# A nanobody against ribosomal protein uS8

The starting design is a nanobody that sits with all three CDR loops against uS8, a protein of the bacterial small ribosomal subunit.

Target sequence: MNFMDSISNMIIMLKNASLAGKESISFPSSKIKNAIAECLKKEGYVGQVSKKVKKGFPVLEIELVYTDKTPKITEVERISKQSRRVYFKMKDIHSIRNGSGLLVLSTPKGILSGKEARKEQVGGEALFKLW

Starting design: QVQLQESGGGLVQAGGSLRLSCAASGSIFSISSFGWYRQAPGKEREFVATIDDEGDTDYADSVKGRFTISRDNAKNTVYLQMNSLKPEDTAVYYCAVAQNSPLRPTGVEYYWGQGTQVTVSS

Structure prediction before any mutation:
């Protein structure tokens, strides 16, 4: 049985739920998943993000976003993997698809989008991109 | 479709220690978290500890500093090290698992073990 890393699982499920037209999706809560969800919310890729307790477990609930019946999230790409970490310096962070996509990084200042990382003048590990 | 097997329960004197284990098997895709819960006779089941897939832990106030949760991802197994046991720790201890499946965008799946008895005598 092959393990899929937690971040890959999350972004694939976000994509699949969005393409299936779902109103929301839930994950068991974790610090990294919560931080990613808040980053996506801040950038308009997901809606409400809430933490609840269900069946005794902390759960992260994420509202999915649609524009003109089209999901906001249509594609995802995992960048950094355990076998190959990918790091960008602040100078090397560039817009995705002429500014129409999102790069998400793990930085010393937390989980930030590429735009936020440039504004905060930090580089970091490139986790994934989506559009 | 995930089966959970607890072990390590038993009778122990106050001040003693026990280590519980719980192995998950079956249709495992991506276990996001393991949890330990307990239920004393005549009481509701209560939270004891959780550990997520990043290794972050959370504990009930009544066990902080005495209990330690850990996981071995290669074996899909969670442990609960219980030190400085008190009679009020007497309960059936349940292992629980939460996971997602990327093939089903329906959310979290939950599975529970059958429990293992821990009895702390004074």
């Amino acid at each position: 049985m092959n393990f899929m890393d937690s971040i890959s699982n999350m972004i694939i499920m976000l994509k699949n739920a969005s393409l299936a037209g779902k109103e929301s999706i839930s994950f068991p809560s974790s610090k990294i998943k919560n931080a990613i969800a808040e980053c996506l919310k801040k950038e308009g890729y997901v809606g409400q993000v809430s933490k609840k307790v269900k069946k005794g477990f902390p759960v992260l609930e994420i509202e999915l976003v649609y524009t003109d019946k089209t999901p906001k999230i249509t594609e995802v790409e995992r960048i950094s993997k355990q076998s190959r970490r990918v790091y960008f310096k602040m100078k090397d962070i560039h817009s995705i698809r002429n500014g129409s996509g999102l790069l998400v990084l793990s930085t010393p200042k937390g989980i930030l989008s590429g735009k936020e990382a440039r504004k905060e003048q930090v580089g970091g590990e490139a986790l994934f991109k989506l559009w | 479709q995930v089966q959970l097997q607890e072990s390590g329960g038993g009778l122990v004197q106050a001040g003693g220690s026990l280590r519980l284990s719980c192995a998950a098997s079956g249709s495992i895709f991506s276990i996001s978290s393991f949890g330990w819960y307990r239920q004393a006779p005549g009481k509701e089941r209560e939270f004891v500890a959780t550990i997520d897939d990043e290794g972050d832990t959370d504990y009930a106030d009544s066990v902080k500093g005495r209990f330690t949760i850990s996981r071995d991802n290669a074996k899909n197994t969670v442990y609960l090290q219980m030190n400085s046991l008190k009679p009020e720790d007497t309960a059936v201890y349940y292992c629980a698992v939460a996971q997602n499946s990327p093939l089903r965008p329906t959310g979290v799946e939950y599975y529970w073990g059958q429990g293992t008895q821990v009895t702390v005598s004074s």

Numbering is sequential along each chain, not an antibody scheme. CDR3 covers target M13 and the strand from S26 to P28, while CDR1 and CDR2 meet the region around target K33. Binder S33, Y37, T50, A96, A98 and Y110 surround target F57.

All structures and binding outcomes here are computed, not measured. Each variant makes substitutions in the template, the best binder so far.

## Around CDR1

Variant 1. Binder S32 rests on target P28 and hydrogen-bonds to K33, while binder S33 lies against target F57. What do S32R and S33E do together?

Prediction: They are computed to be highly unfavorable, and no reliable pose emerges. Long, charged side chains may not fit these sites, though neither can be blamed alone.

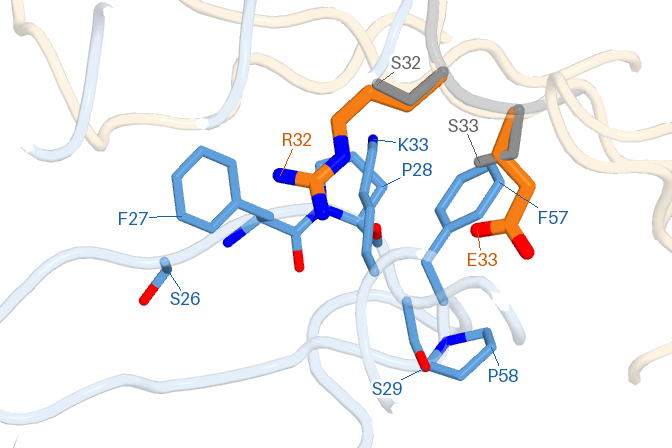
S32R and S33E on the earlier pose near target P28, K33 and F57, with old side chains gray, new ones orange and target residues blue. Dashes in these pictures mark polar contacts in a single prediction; the text follows the consensus of the predictions, so the two can differ.

Variant 2. What if only the serine touching target P28 and K33 changes, through S32E?

Prediction: This is predicted to weaken binding greatly, leaving no dependable pose. Both charges have now fared poorly at this position, which suggests limited room.

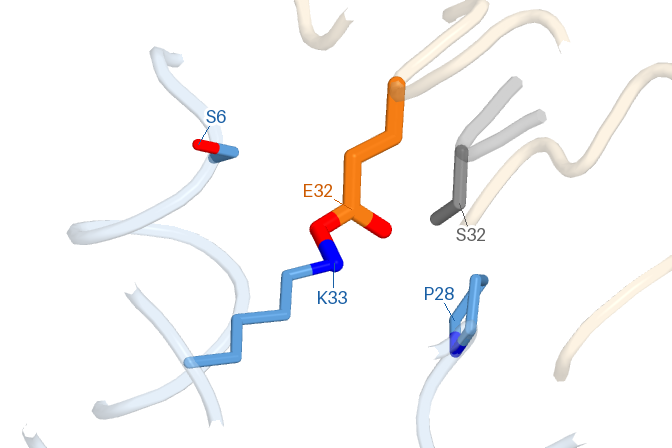
S32E with target S6, P28 and K33.

Variant 3. Binder F34 only grazes target F57. How does F34V fare?

Prediction: It is predicted to boost binding and joins the template. V34 also grazes target F57, but binder T106 gains a backbone hydrogen bond with target S26, while binder P105 leaves target K22. Removing the ring may help indirectly by letting CDR3 resettle.

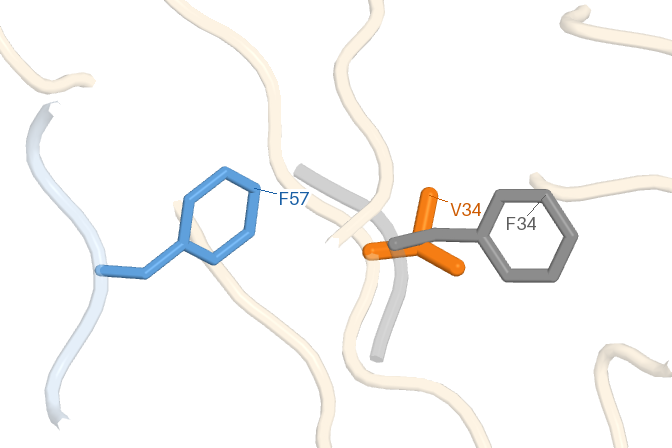
F34V with target F57.

Variant 4. Binder S30 brushes target M4 and S6, and binder S101 has no lasting contact. What follows from S30G with S101N?

Prediction: This variant is expected to be a stronger binder, and both substitutions are kept. G30 makes no persistent contact and N101 only skims target M13, so the contacts do not explain the gain.

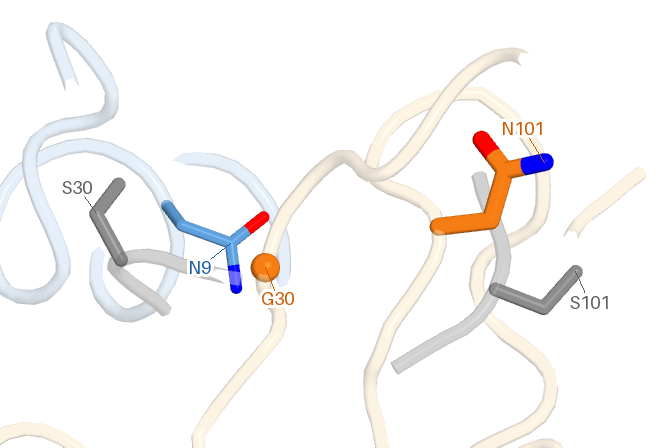
S30G and S101N near target N9, with the old binder laid onto the new pose.

## CDR3 and its surroundings

Variant 5. Binder V108 nestles against target S26, F27, P28 and V59. What is the effect of V108N?

Prediction: It is predicted to be severely damaging, with no reliable pose. A polar amide probably suits this largely hydrophobic patch poorly, since burying it costs hydrogen bonds to water.

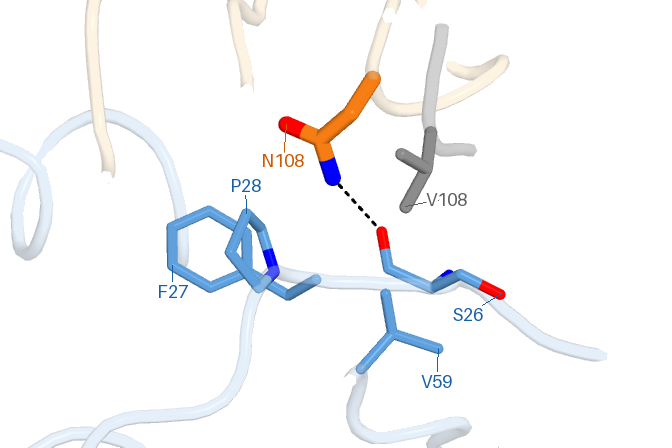
V108N with target S26, F27, P28 and V59.

Variant 6. Binder N100 lies against target M13 and F27 and hydrogen-bonds to the backbone of target S26. How does N100H compare?

Prediction: It is predicted to diminish binding sharply. H100 retains only target M13, and binder V108 loses its contact with target S26. The ring probably cannot reproduce the amide's hydrogen-bond geometry.

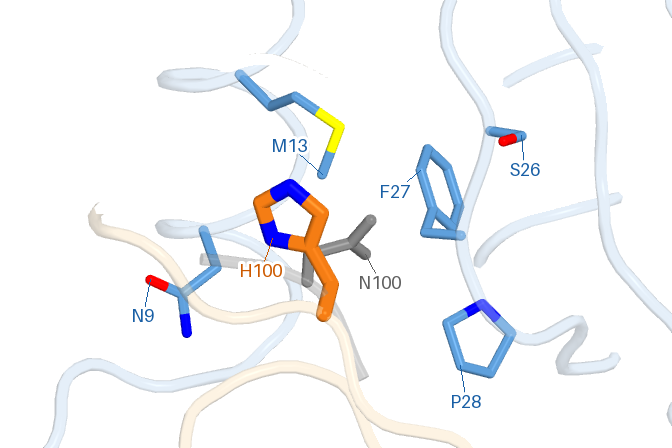
N100H with target M13, S26 and F27.

Variant 7. Binder G107 lightly touches target M13, I25 and S26, beside binder V108 on its hydrophobic patch. What happens with G107E and V108S?

Prediction: The result is expected to be a far weaker binder, and its pose is uncertain. Losing valine's packing would fit the V108N result, but the glutamate may also contribute.

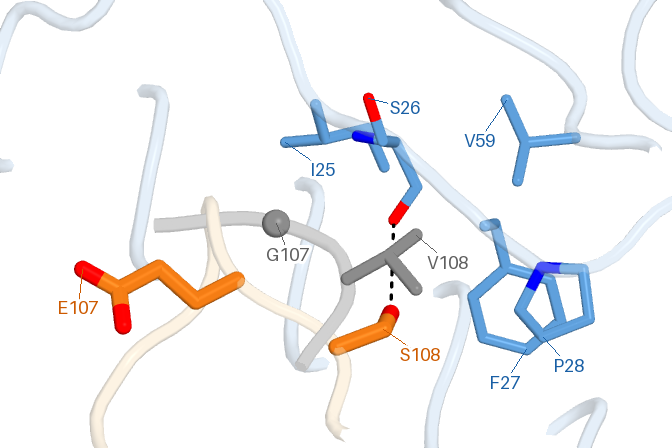
G107E and V108S with target I25 through P28 and V59.

Variant 8. Binder I28 grazes target M4, and the backbone of binder P102 hydrogen-bonds to target N16. What do I28L and P102R bring?

Prediction: Together they are computed to be very unfavorable, yielding no trustworthy pose. Proline may hold CDR3 in shape, although its loss is not separated from I28L.

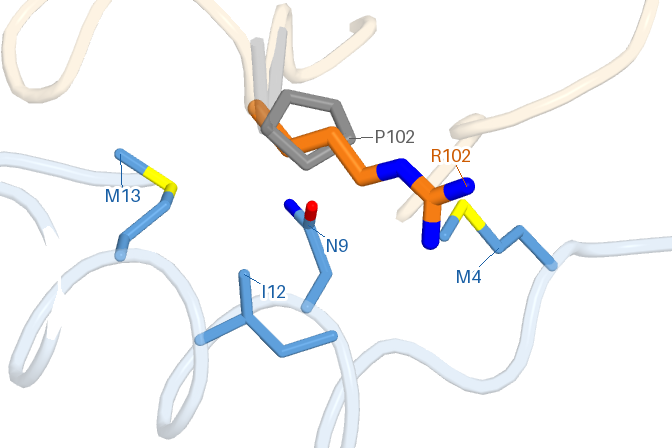
P102R with target M4, N9, I12 and M13.

Variant 9. Binder G35 just reaches target F57, while binder Y110 rests on target K54, K55 and F57. How do G35T and Y110F fare?

Prediction: They are predicted to weaken binding greatly. F110 keeps those partners and adds target V59, but the pose shifts. Despite new contacts elsewhere, including binder W112 on target F57, binder S33 and Y37 lose their hold on that ring. Added bulk at position 35 may disturb the pocket, though the missing tyrosine hydroxyl could also matter.

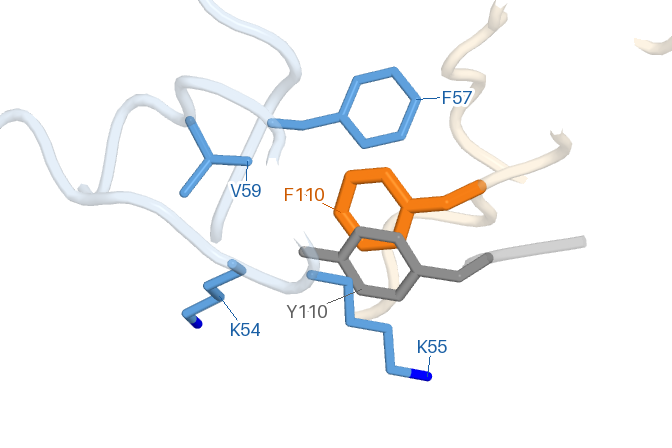
Y110F with target K54, K55, F57 and V59.

Variant 10. Binder P105 sits against target A17. What does P105G do?

Prediction: It is predicted to diminish binding. G105 merely brushes target M13, and binder D53 loses its salt bridge to target K33. Glycine probably removes packing surface and loosens the loop.

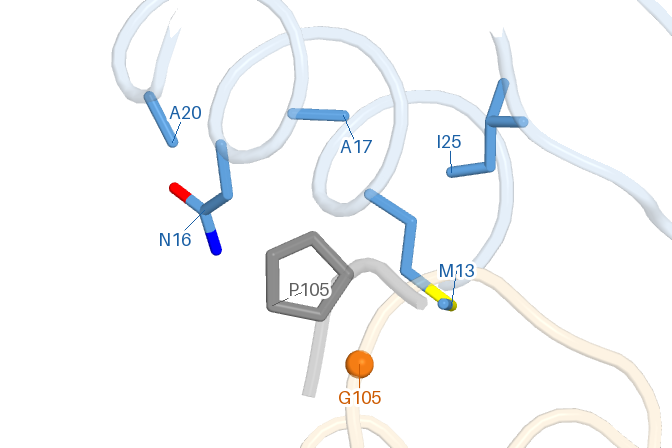
P105G with target M13, N16 and A17.

## The CDR1 turn and the CDR3 flank

Variant 11. Binder I31 makes only glancing contact with target M4. What comes of I31G?

Prediction: It is predicted to strengthen binding and enters the template. The G31 backbone hydrogen-bonds to target K33. The backbone of binder G30 now bonds to target M4 and N9, and that of binder N100 to target N9. Consecutive glycines plausibly let the main chain approach more closely.

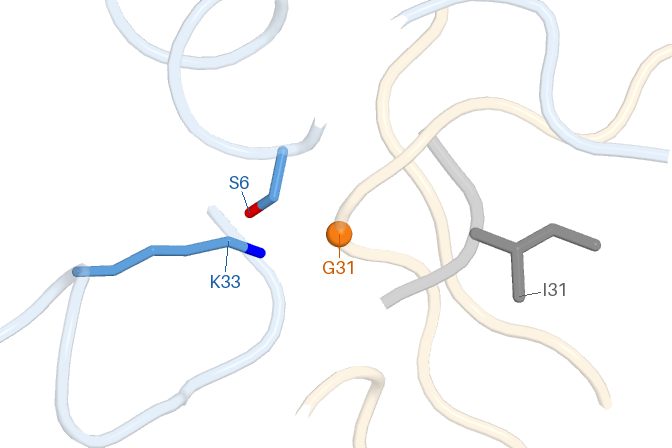
I31G near target S6 and K33, with the old binder laid onto the new pose.

Variant 12. Binder G107 still skims target M13, I25 and S26. How does G107R perform?

Prediction: It is predicted to be highly damaging. R107 finds no steady partner. Binder T106 gains contacts with target K22 and S26, but hydrogen bonds vanish between binder E54 and target K31 and I32, and between binder N100 and target N9. As may be true of G107E, a long side chain here seems to disturb how the binder sits.

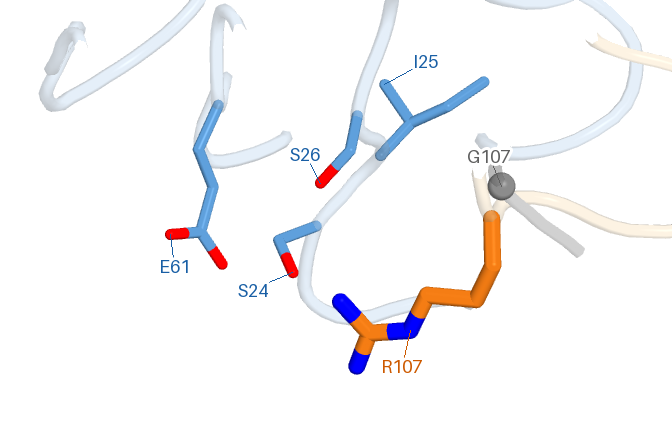
G107R with target S24, I25, S26 and E61.

Variant 13. Binder G30 hydrogen-bonds through its backbone to target M4 and N9. What is the effect of G30L?

Prediction: It is computed to be unfavorable. L30 lies against target M4 and D5, but those backbone bonds disappear, as do the binder E54 and N100 bonds lost with G107R. The new packing apparently does not repay the loss.

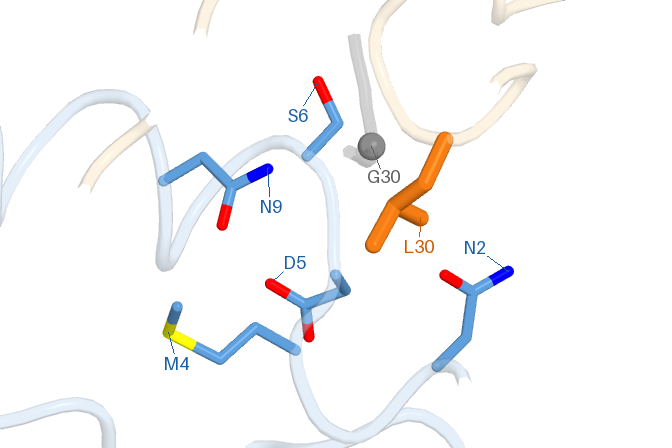
G30L with target M4, D5 and N9.

Variant 14. What does the smaller, polar G30T do at the same backbone-bonded position?

Prediction: This too is expected to be a weaker binder. T30 hydrogen-bonds to the backbone of target M4 and S6 and touches D5, but target N9 loses its bonds to binder positions 30 and 100. The close approach probably depends on glycine.

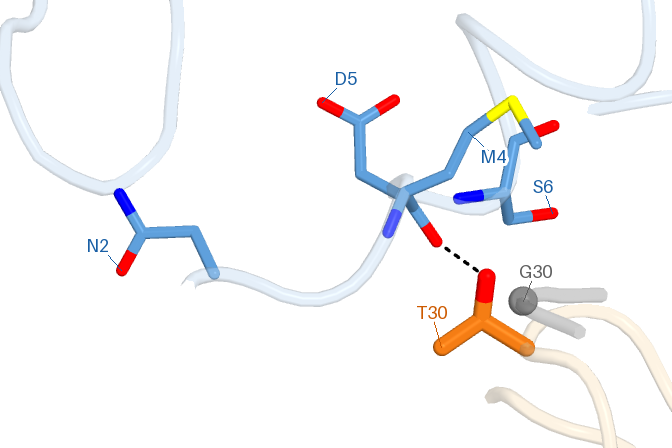
G30T with target M4, D5 and S6.

## Around CDR2

Variant 15. Binder D52 lightly contacts target S29, S30 and K31, and binder R104 grazes target M13. What follows from D52N with R104E?

Prediction: The pair is predicted to weaken binding. N52 gains a hydrogen bond to the backbone of target S29, and E104 still grazes target M13. These contacts do not explain the decline, though either change in charge might.

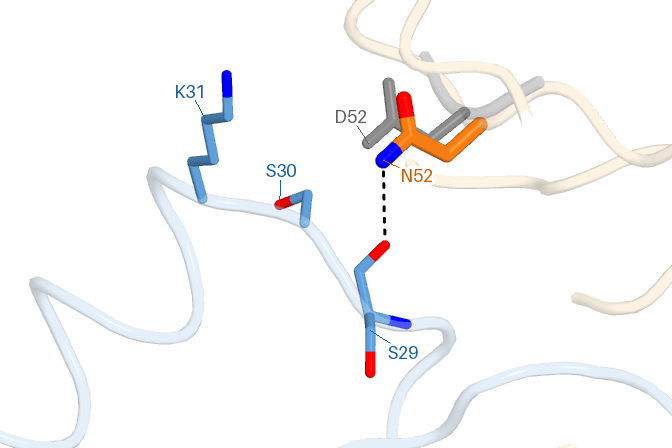
D52N with target S29, S30 and K31.

Variant 16. In the template, binder V34 brushes target F57, and binder D53 only just reaches target S6. How do V34L and D53E fare?

Prediction: They are predicted to be advantageous, and both are kept. E53 hydrogen-bonds to target S6 and S30 and forms a salt bridge with K33. L34 still only brushes target F57, while binder Y37 gains contact with target K55 and binder D52 with target S30. Glutamate's longer reach is a plausible cause, but V34L may share the credit.

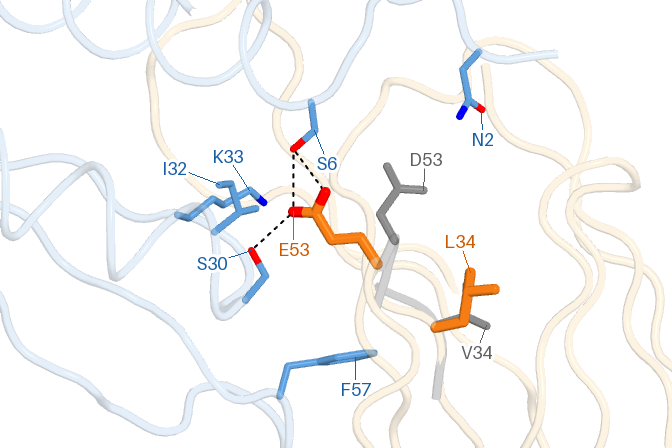
V34L and D53E with target S6, S30, K33 and F57.

## The whole interface

Variant 16 is the best overall and is expected to be a far stronger binder than the starting design. Relative to that design, it carries S30G, I31G, F34L, D53E and S101N.

Final design: QVQLQESGGGLVQAGGSLRLSCAASGSIFGGSSLGWYRQAPGKEREFVATIDEEGDTDYADSVKGRFTISRDNAKNTVYLQMNSLKPEDTAVYYCAVAQNNPLRPTGVEYYWGQGTQVTVSS

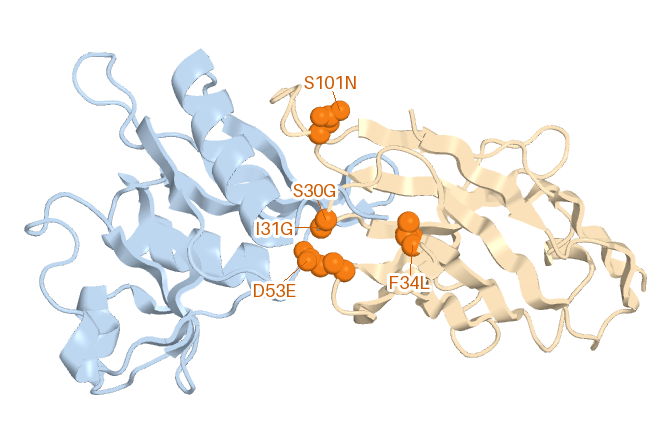
The final complex, with the target pale blue, the binder pale orange and side chains that differ from the start as orange spheres.

The predictions favor a binder that encloses target F57 with small side chains at S33, T50, A96 and A98 and aromatic ones at Y37 and Y110. In CDR3, they favor hydrophobic V108 on target F27 and P28, an amide at N100 for the backbone of target S26, and glycine at 107. Proline is preferred at 105, and probably at 102, against the target helix.

In CDR1, glycines at 30 and 31 let the modelled backbone bond to target M4, N9 and K33, while binder S27 through F29 meet target F3. In CDR2, acidic E53, E54 and D56 complement the region around target K31 and K33.

The predictions argue against long, charged side chains at binder positions 32 and 107, polar ones at 108, histidine at 100 and added bulk at 30. A new contact is unlikely to help if it costs hydrogen bonds or packing elsewhere.